Edits to a minibinder against a halobacterial ArsR family transcriptional regulator

The starting design was a helical minibinder of 88 residues, set against helices, loops and strands of an ArsR family transcriptional regulator from Halobacteria. All structures and outcomes here came from computational prediction, and none was confirmed by experiment.

Target sequence: MGDSEDSDDERDDTGKFTEKYPASAFLDALRNLGGAAGTADVADEIGCPQRTAYHRLSNLRDDGQIDSRQVGGAMLWVVENGG

Starting design: SRRLRRRMRIRRMRQVLREVSIEELDRLIRAVAEGREAGKRAIRNSPNLSPRIKRVLLETLGGIGEATFYFVLMQNLQRQIRARRAAQ

Arginines on the binder's helix 1 faced the target's acidic Asp41, Asp44 and Glu45. Binder helix 5 lay across the target loop from Gly34 to Gly38 and the strand residues Val71, Ala74 and Leu76, while helix 2 reached target Gly72.

The first variant had glycine in place of Ala33, serine in place of Glu66 and arginine in place of Leu77. Ala33 had shared a backbone hydrogen bond with target Gly72, Glu66 had bonded to the target's Gly73 backbone and rested on Ala74, and Leu77 had made no lasting contact. The variant outperformed the start in silico and became the best design so far. Gly33 kept the backbone bond, Ser66 only grazed target Ala74, and Arg77 stayed clear of the target. These contacts did not explain the gain, and no single edit could be credited.

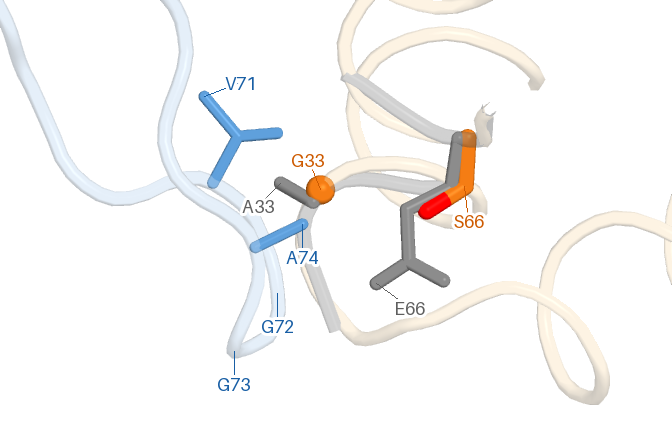
Serine in place of Glu66 and glycine in place of Ala33 near target Val71 to Ala74, with old side chains gray, new ones orange and target residues blue. In every panel, a dashed line is a polar contact in that particular model; the discussion ignores those that don't recur across predictions.

Next came glycine in place of Arg3 on helix 1, whose side chain had lain against target Glu45, forming a salt bridge and a hydrogen bond to its backbone. Predicted binding was improved, and the edit was carried forward. Gly3 made a backbone-to-backbone hydrogen bond with target Asp44, while binder Arg2 and Arg7 settled against Asp44 and Glu45, respectively. Removing the side chain probably let the helices approach more closely.

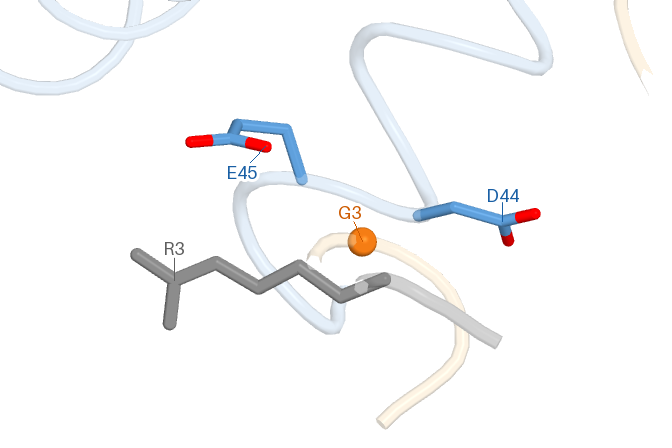
Glycine in place of Arg3, with target Asp44 and Glu45.

Another variant combined asparagine in place of Arg6, serine in place of Ile64 and serine in place of Tyr70. Arg6 had formed salt bridges with target Asp41 and Asp44, Ile64 had brushed Asp41, and Tyr70 had leaned on Val71. It ranked far lower than the best design so far and was dropped. Asn6 hydrogen-bonded to target Asp41, the serines made only glancing contact, and binder Gly33 and Phe71 lost their contacts with target Gly72 and Gly35, respectively. The smaller side chains may jointly have left the interface underfilled.

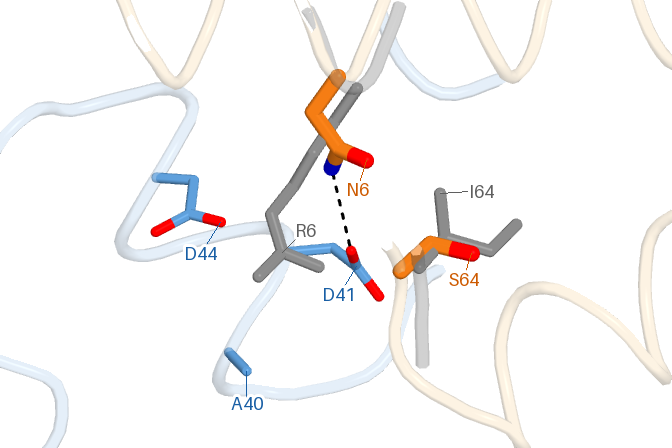
Asparagine in place of Arg6 and serine in place of Ile64, with target Ala40, Asp41 and Asp44.

Lysine in place of Val72 altered a helix 5 position that had no steady contact with the target. Predicted binding was essentially unchanged, and the edit was not kept. Lys72 reached the backbone of target Leu33, but an exposed hydrogen bond may offer little over one to water.

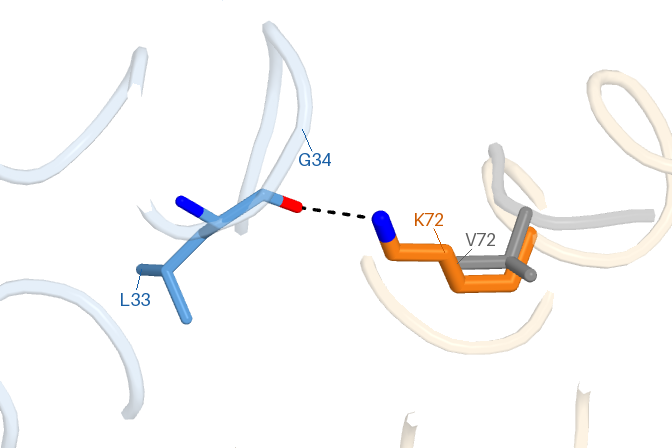
Lysine in place of Val72, with target Leu33 and Gly34.

Glutamate in place of Gly3, tyrosine in place of Glu34 and histidine in place of Phe71 were tried together. Gly3 had bonded to the target's Asp44 backbone, Glu34 had skimmed Gly72, and Phe71 had covered Gly34, Gly35, Ala36 and Leu76. The combination was predicted to be severely damaging and was discarded. It yielded no reliable placement of the binder. An acid beside the target's acids and a more polar ring on a nonpolar patch were both plausible causes, but neither was isolated.

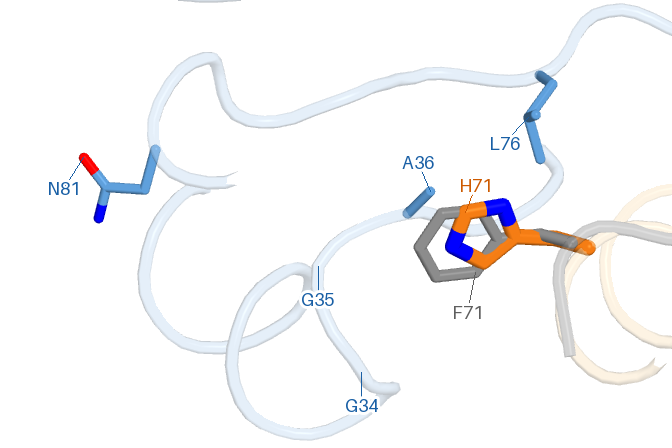
Histidine in place of Phe71, with target Gly34, Gly35, Ala36 and Leu76.

Isoleucine in place of Arg6 changed a residue that had both packed and formed salt bridges with target Asp41 and Asp44. The edit was predicted to stabilize the complex, giving a new best design so far. Ile6 lay against both aspartates and also reached target Leu33, although binder Thr68 no longer packed against Asp41. Nonpolar contact with the leucine apparently outweighed the charge pairing, despite the acidic surroundings.

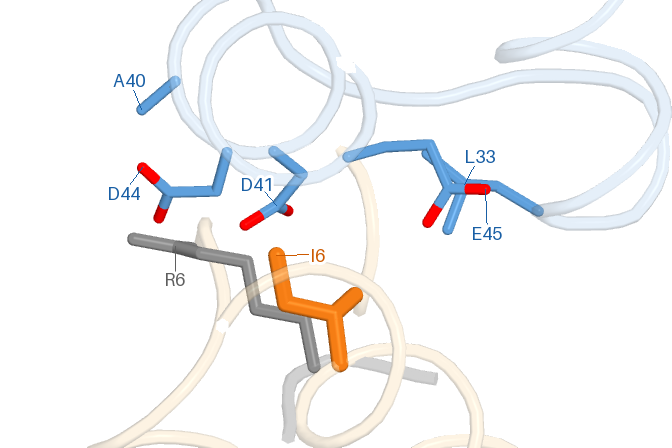
Isoleucine in place of Arg6, with target Leu33, Asp41, Asp44 and Glu45.

One turn along helix 1, tryptophan in place of Ile10 enlarged a side chain that had only just reached target Leu33. This variant underperformed by a wide margin in silico and was set aside. Trp10 pressed against Leu33, and helix 5 gained some packing, but binder Arg2 and Gly3 lost their hold on target Asp44. The bulky ring may have levered the start of helix 1 away.

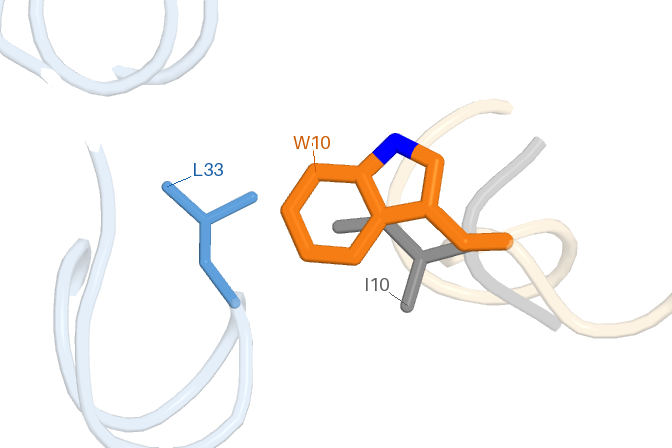
Tryptophan in place of Ile10, with target Leu33.

On helix 5, phenylalanine was put in place of Ala67, whose methyl group had rested on target Leu76. Predicted binding was sharply reduced, and alanine was retained. No dependable arrangement of the complex emerged, suggesting that the ring had no room against the target's strands.

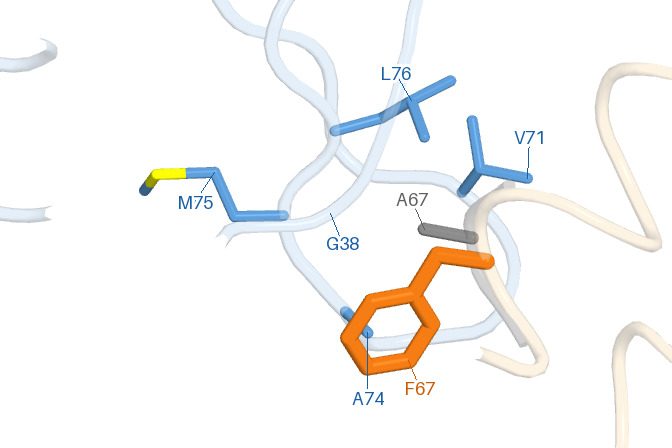
Phenylalanine in place of Ala67, with target Gly38, Val71, Ala74 and Leu76.

Valine in place of Ile10 shortened the residue that lightly touched target Leu33. The variant ranked far lower and was not adopted. Val10 touched Leu33 just as lightly, so the contacts did not account for the loss. Given the tryptophan result, this position may need isoleucine's particular size to seat helix 1.

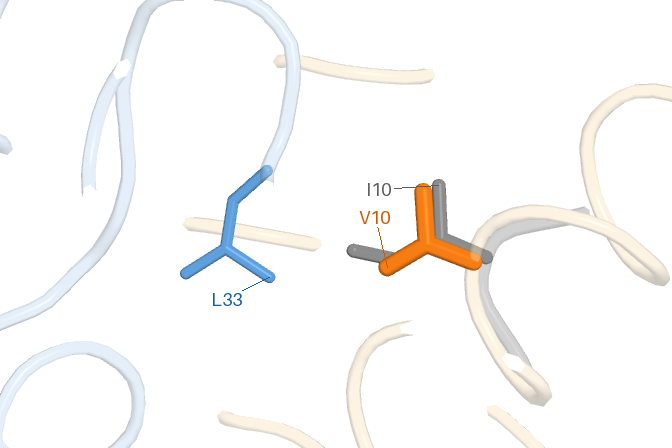
Valine in place of Ile10, with target Leu33.

Tyrosine in place of Ala67 brought a hydroxyl-bearing ring to the contact with target Leu76. It was predicted to destabilize the complex greatly and was rejected. As with phenylalanine, the binder could not be placed with confidence, probably because of crowding.

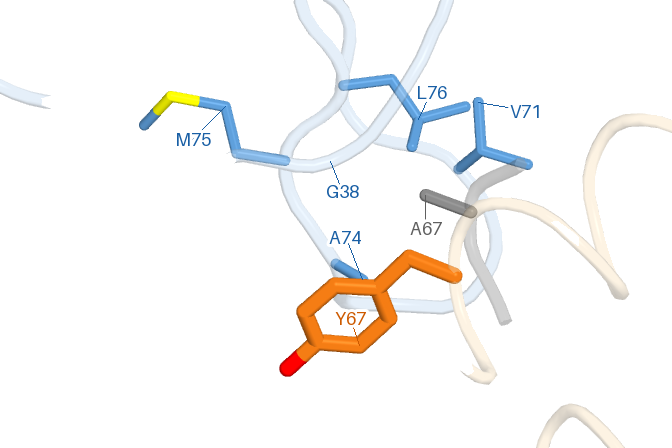
Tyrosine in place of Ala67, with target Gly38, Val71, Ala74 and Leu76.

Tryptophan in place of Phe71 widened the ring that lay over target Gly35, Ala36 and Leu76. The edit was predicted to be tolerated, with no clear gain, so phenylalanine stayed. Trp71 kept the packing on Ala36 and Leu76 and traded the Gly35 contact for a hydrogen bond to the target's Gly34 backbone. This glycine-rich surface seemed open enough for either ring.

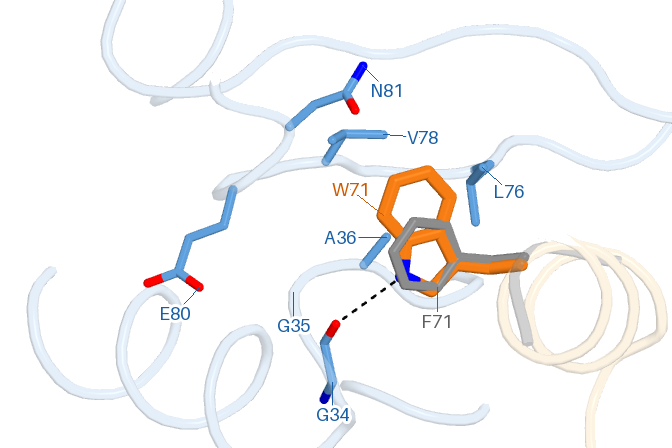
Tryptophan in place of Phe71, with target Gly34, Gly35, Ala36 and Leu76.

Arginine in place of Gly3 restored the starting residue where the backbone had bonded to target Asp44. The variant underperformed the best design so far in silico, and glycine remained. Arg3 scarcely met Asp44, and binder Arg2 lost its packing and salt bridge there, although Ile6 gained contact with target Glu45. A long side chain again appeared to hinder close approach.

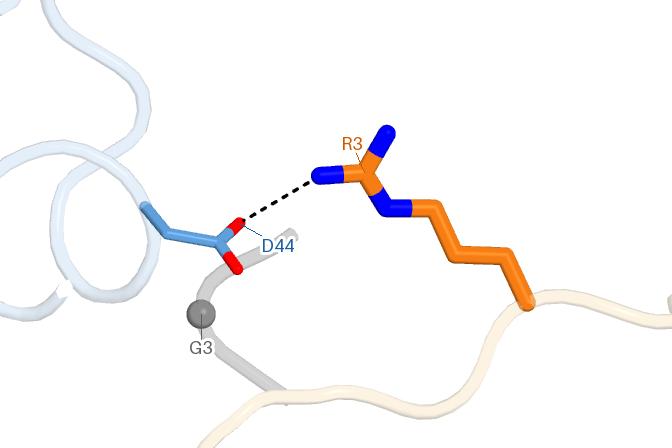
Arginine in place of Gly3 beside target Asp44, with the old binder laid onto the new pose.

Lysine in place of Ala67 put a flexible, charged chain where the methyl group had met target Leu76. The variant ranked far lower and was dropped. It too gave no trustworthy model of the complex. Size was the likeliest problem shared by all three replacements here.

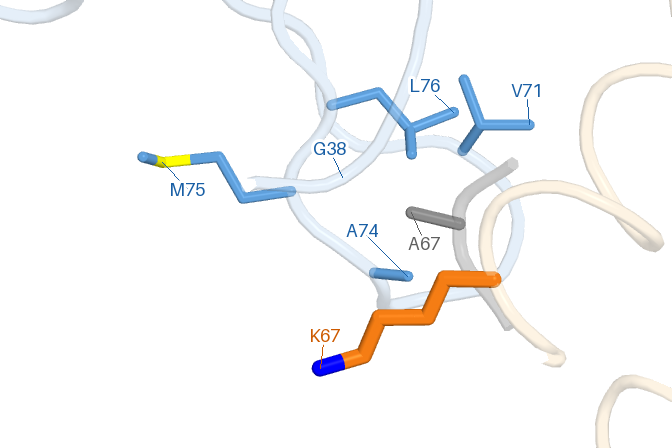
Lysine in place of Ala67, with target Gly38, Val71, Ala74 and Leu76.

Histidine was tried in place of Arg7, which had packed against target Glu45 and formed a salt bridge with it. Predicted binding was reduced, so arginine was kept. His7 only brushed target Leu33 and Glu45, and although binder Ile6 reached Glu45, Arg2 and Gly3 let go of Asp44. Shorter and mostly uncharged, histidine probably could not anchor the helix as well.

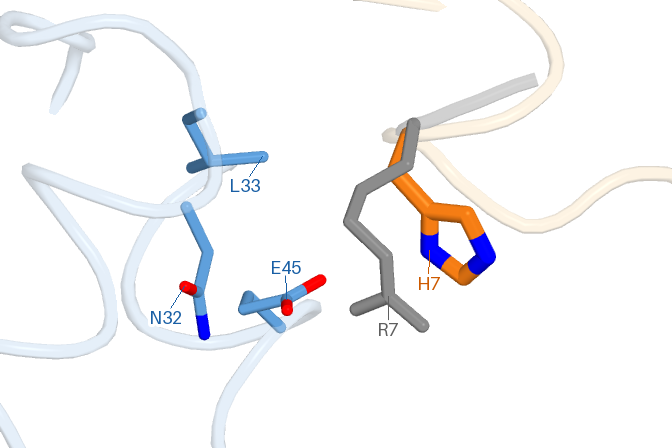
Histidine in place of Arg7, with target Asn32, Leu33 and Glu45.

Glutamate in place of Arg7 reversed the charge of the residue paired with target Glu45. This edit was predicted to be damaging and was not carried forward. Glu7 still lay against Glu45, bringing like charges together, and binder Arg2's packing and Gly3's hydrogen bond at target Asp44 disappeared. Both replacements thus pointed to the value of a positive charge here.

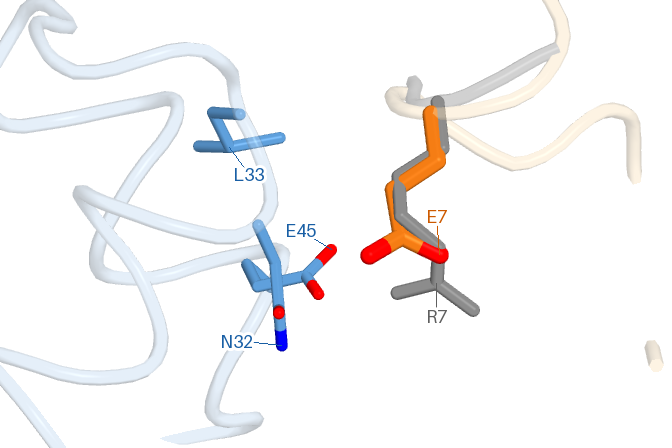
Glutamate in place of Arg7, with target Asn32, Leu33 and Glu45.

A further variant had arginine in place of Ile6, leucine in place of Gly33 and proline in place of Ser66. Ile6 had sat against target Leu33, Asp41 and Asp44, Gly33 had bonded to the Gly72 backbone, and Ser66 had grazed Ala74. It heavily underperformed in silico and was discarded. Arg6 kept contact with target Leu33 and formed a salt bridge with Asp44, the new leucine exchanged the backbone bond for packing on target Val71, and Pro66 made no lasting contact. Binder Arg2, Gly3 and Arg7 also lost contacts. Arginine at position 6 had ranked lower than isoleucine before, but its share of this loss was unclear.

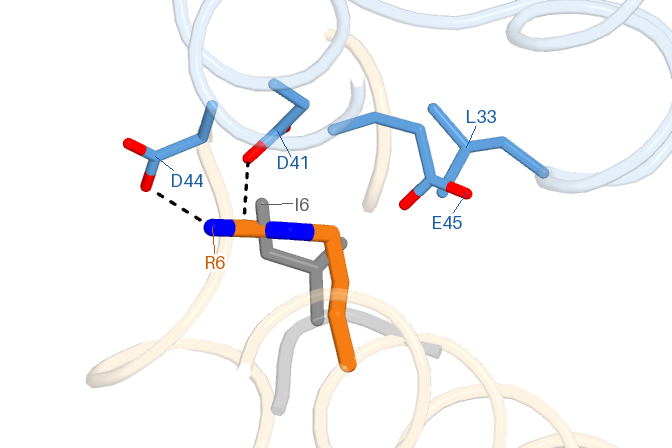
Arginine in place of Ile6, with target Leu33, Asp41, Asp44 and Glu45.

The best design overall was the variant that introduced Ile6, which also carried Gly3, Gly33, Ser66 and Arg77. It ranked far higher than the start, and its interface was predicted with confidence.

Final design: SRGLRIRMRIRRMRQVLREVSIEELDRLIRAVGEGREAGKRAIRNSPNLSPRIKRVLLETLGGIGSATFYFVLMQNRQRQIRARRAAQ

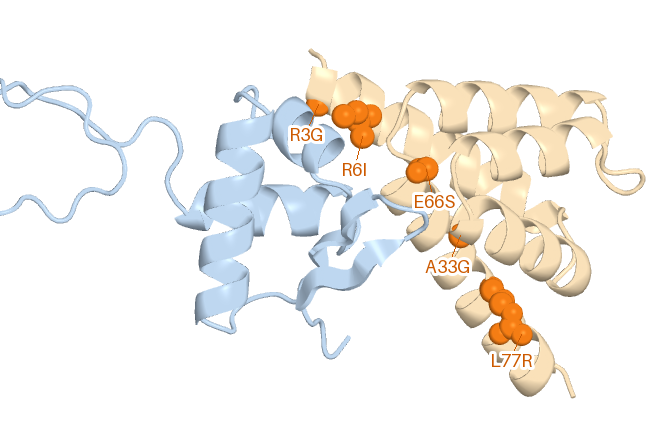
The final complex, with the target pale blue, the binder pale orange and side chains that differ from the start as orange spheres.

Along the target's acidic helix, the predictions favored glycine at binder position 3 for a backbone bond to Asp44, isoleucine at 6 against Leu33, and arginine at 7 opposite Glu45, with Arg2 pairing with Asp44. Position 10 did best with isoleucine. On helix 5, they favored a small alanine at 67 against target Leu76 and a large aromatic ring, phenylalanine or tryptophan, at 71 over the glycine-rich loop. The best design also kept hydrogen bonds from binder Gly33 to target Gly72, Gly65 to Asp41, Thr68 to Gly38 and Asp41, and Gln75 to Gly34, along with Tyr70's packing on target Val71, though none was tested alone. The predictions disfavored bulk at binder positions 3 and 67, a larger or smaller residue at 10, and loss or reversal of the positive charge at 7.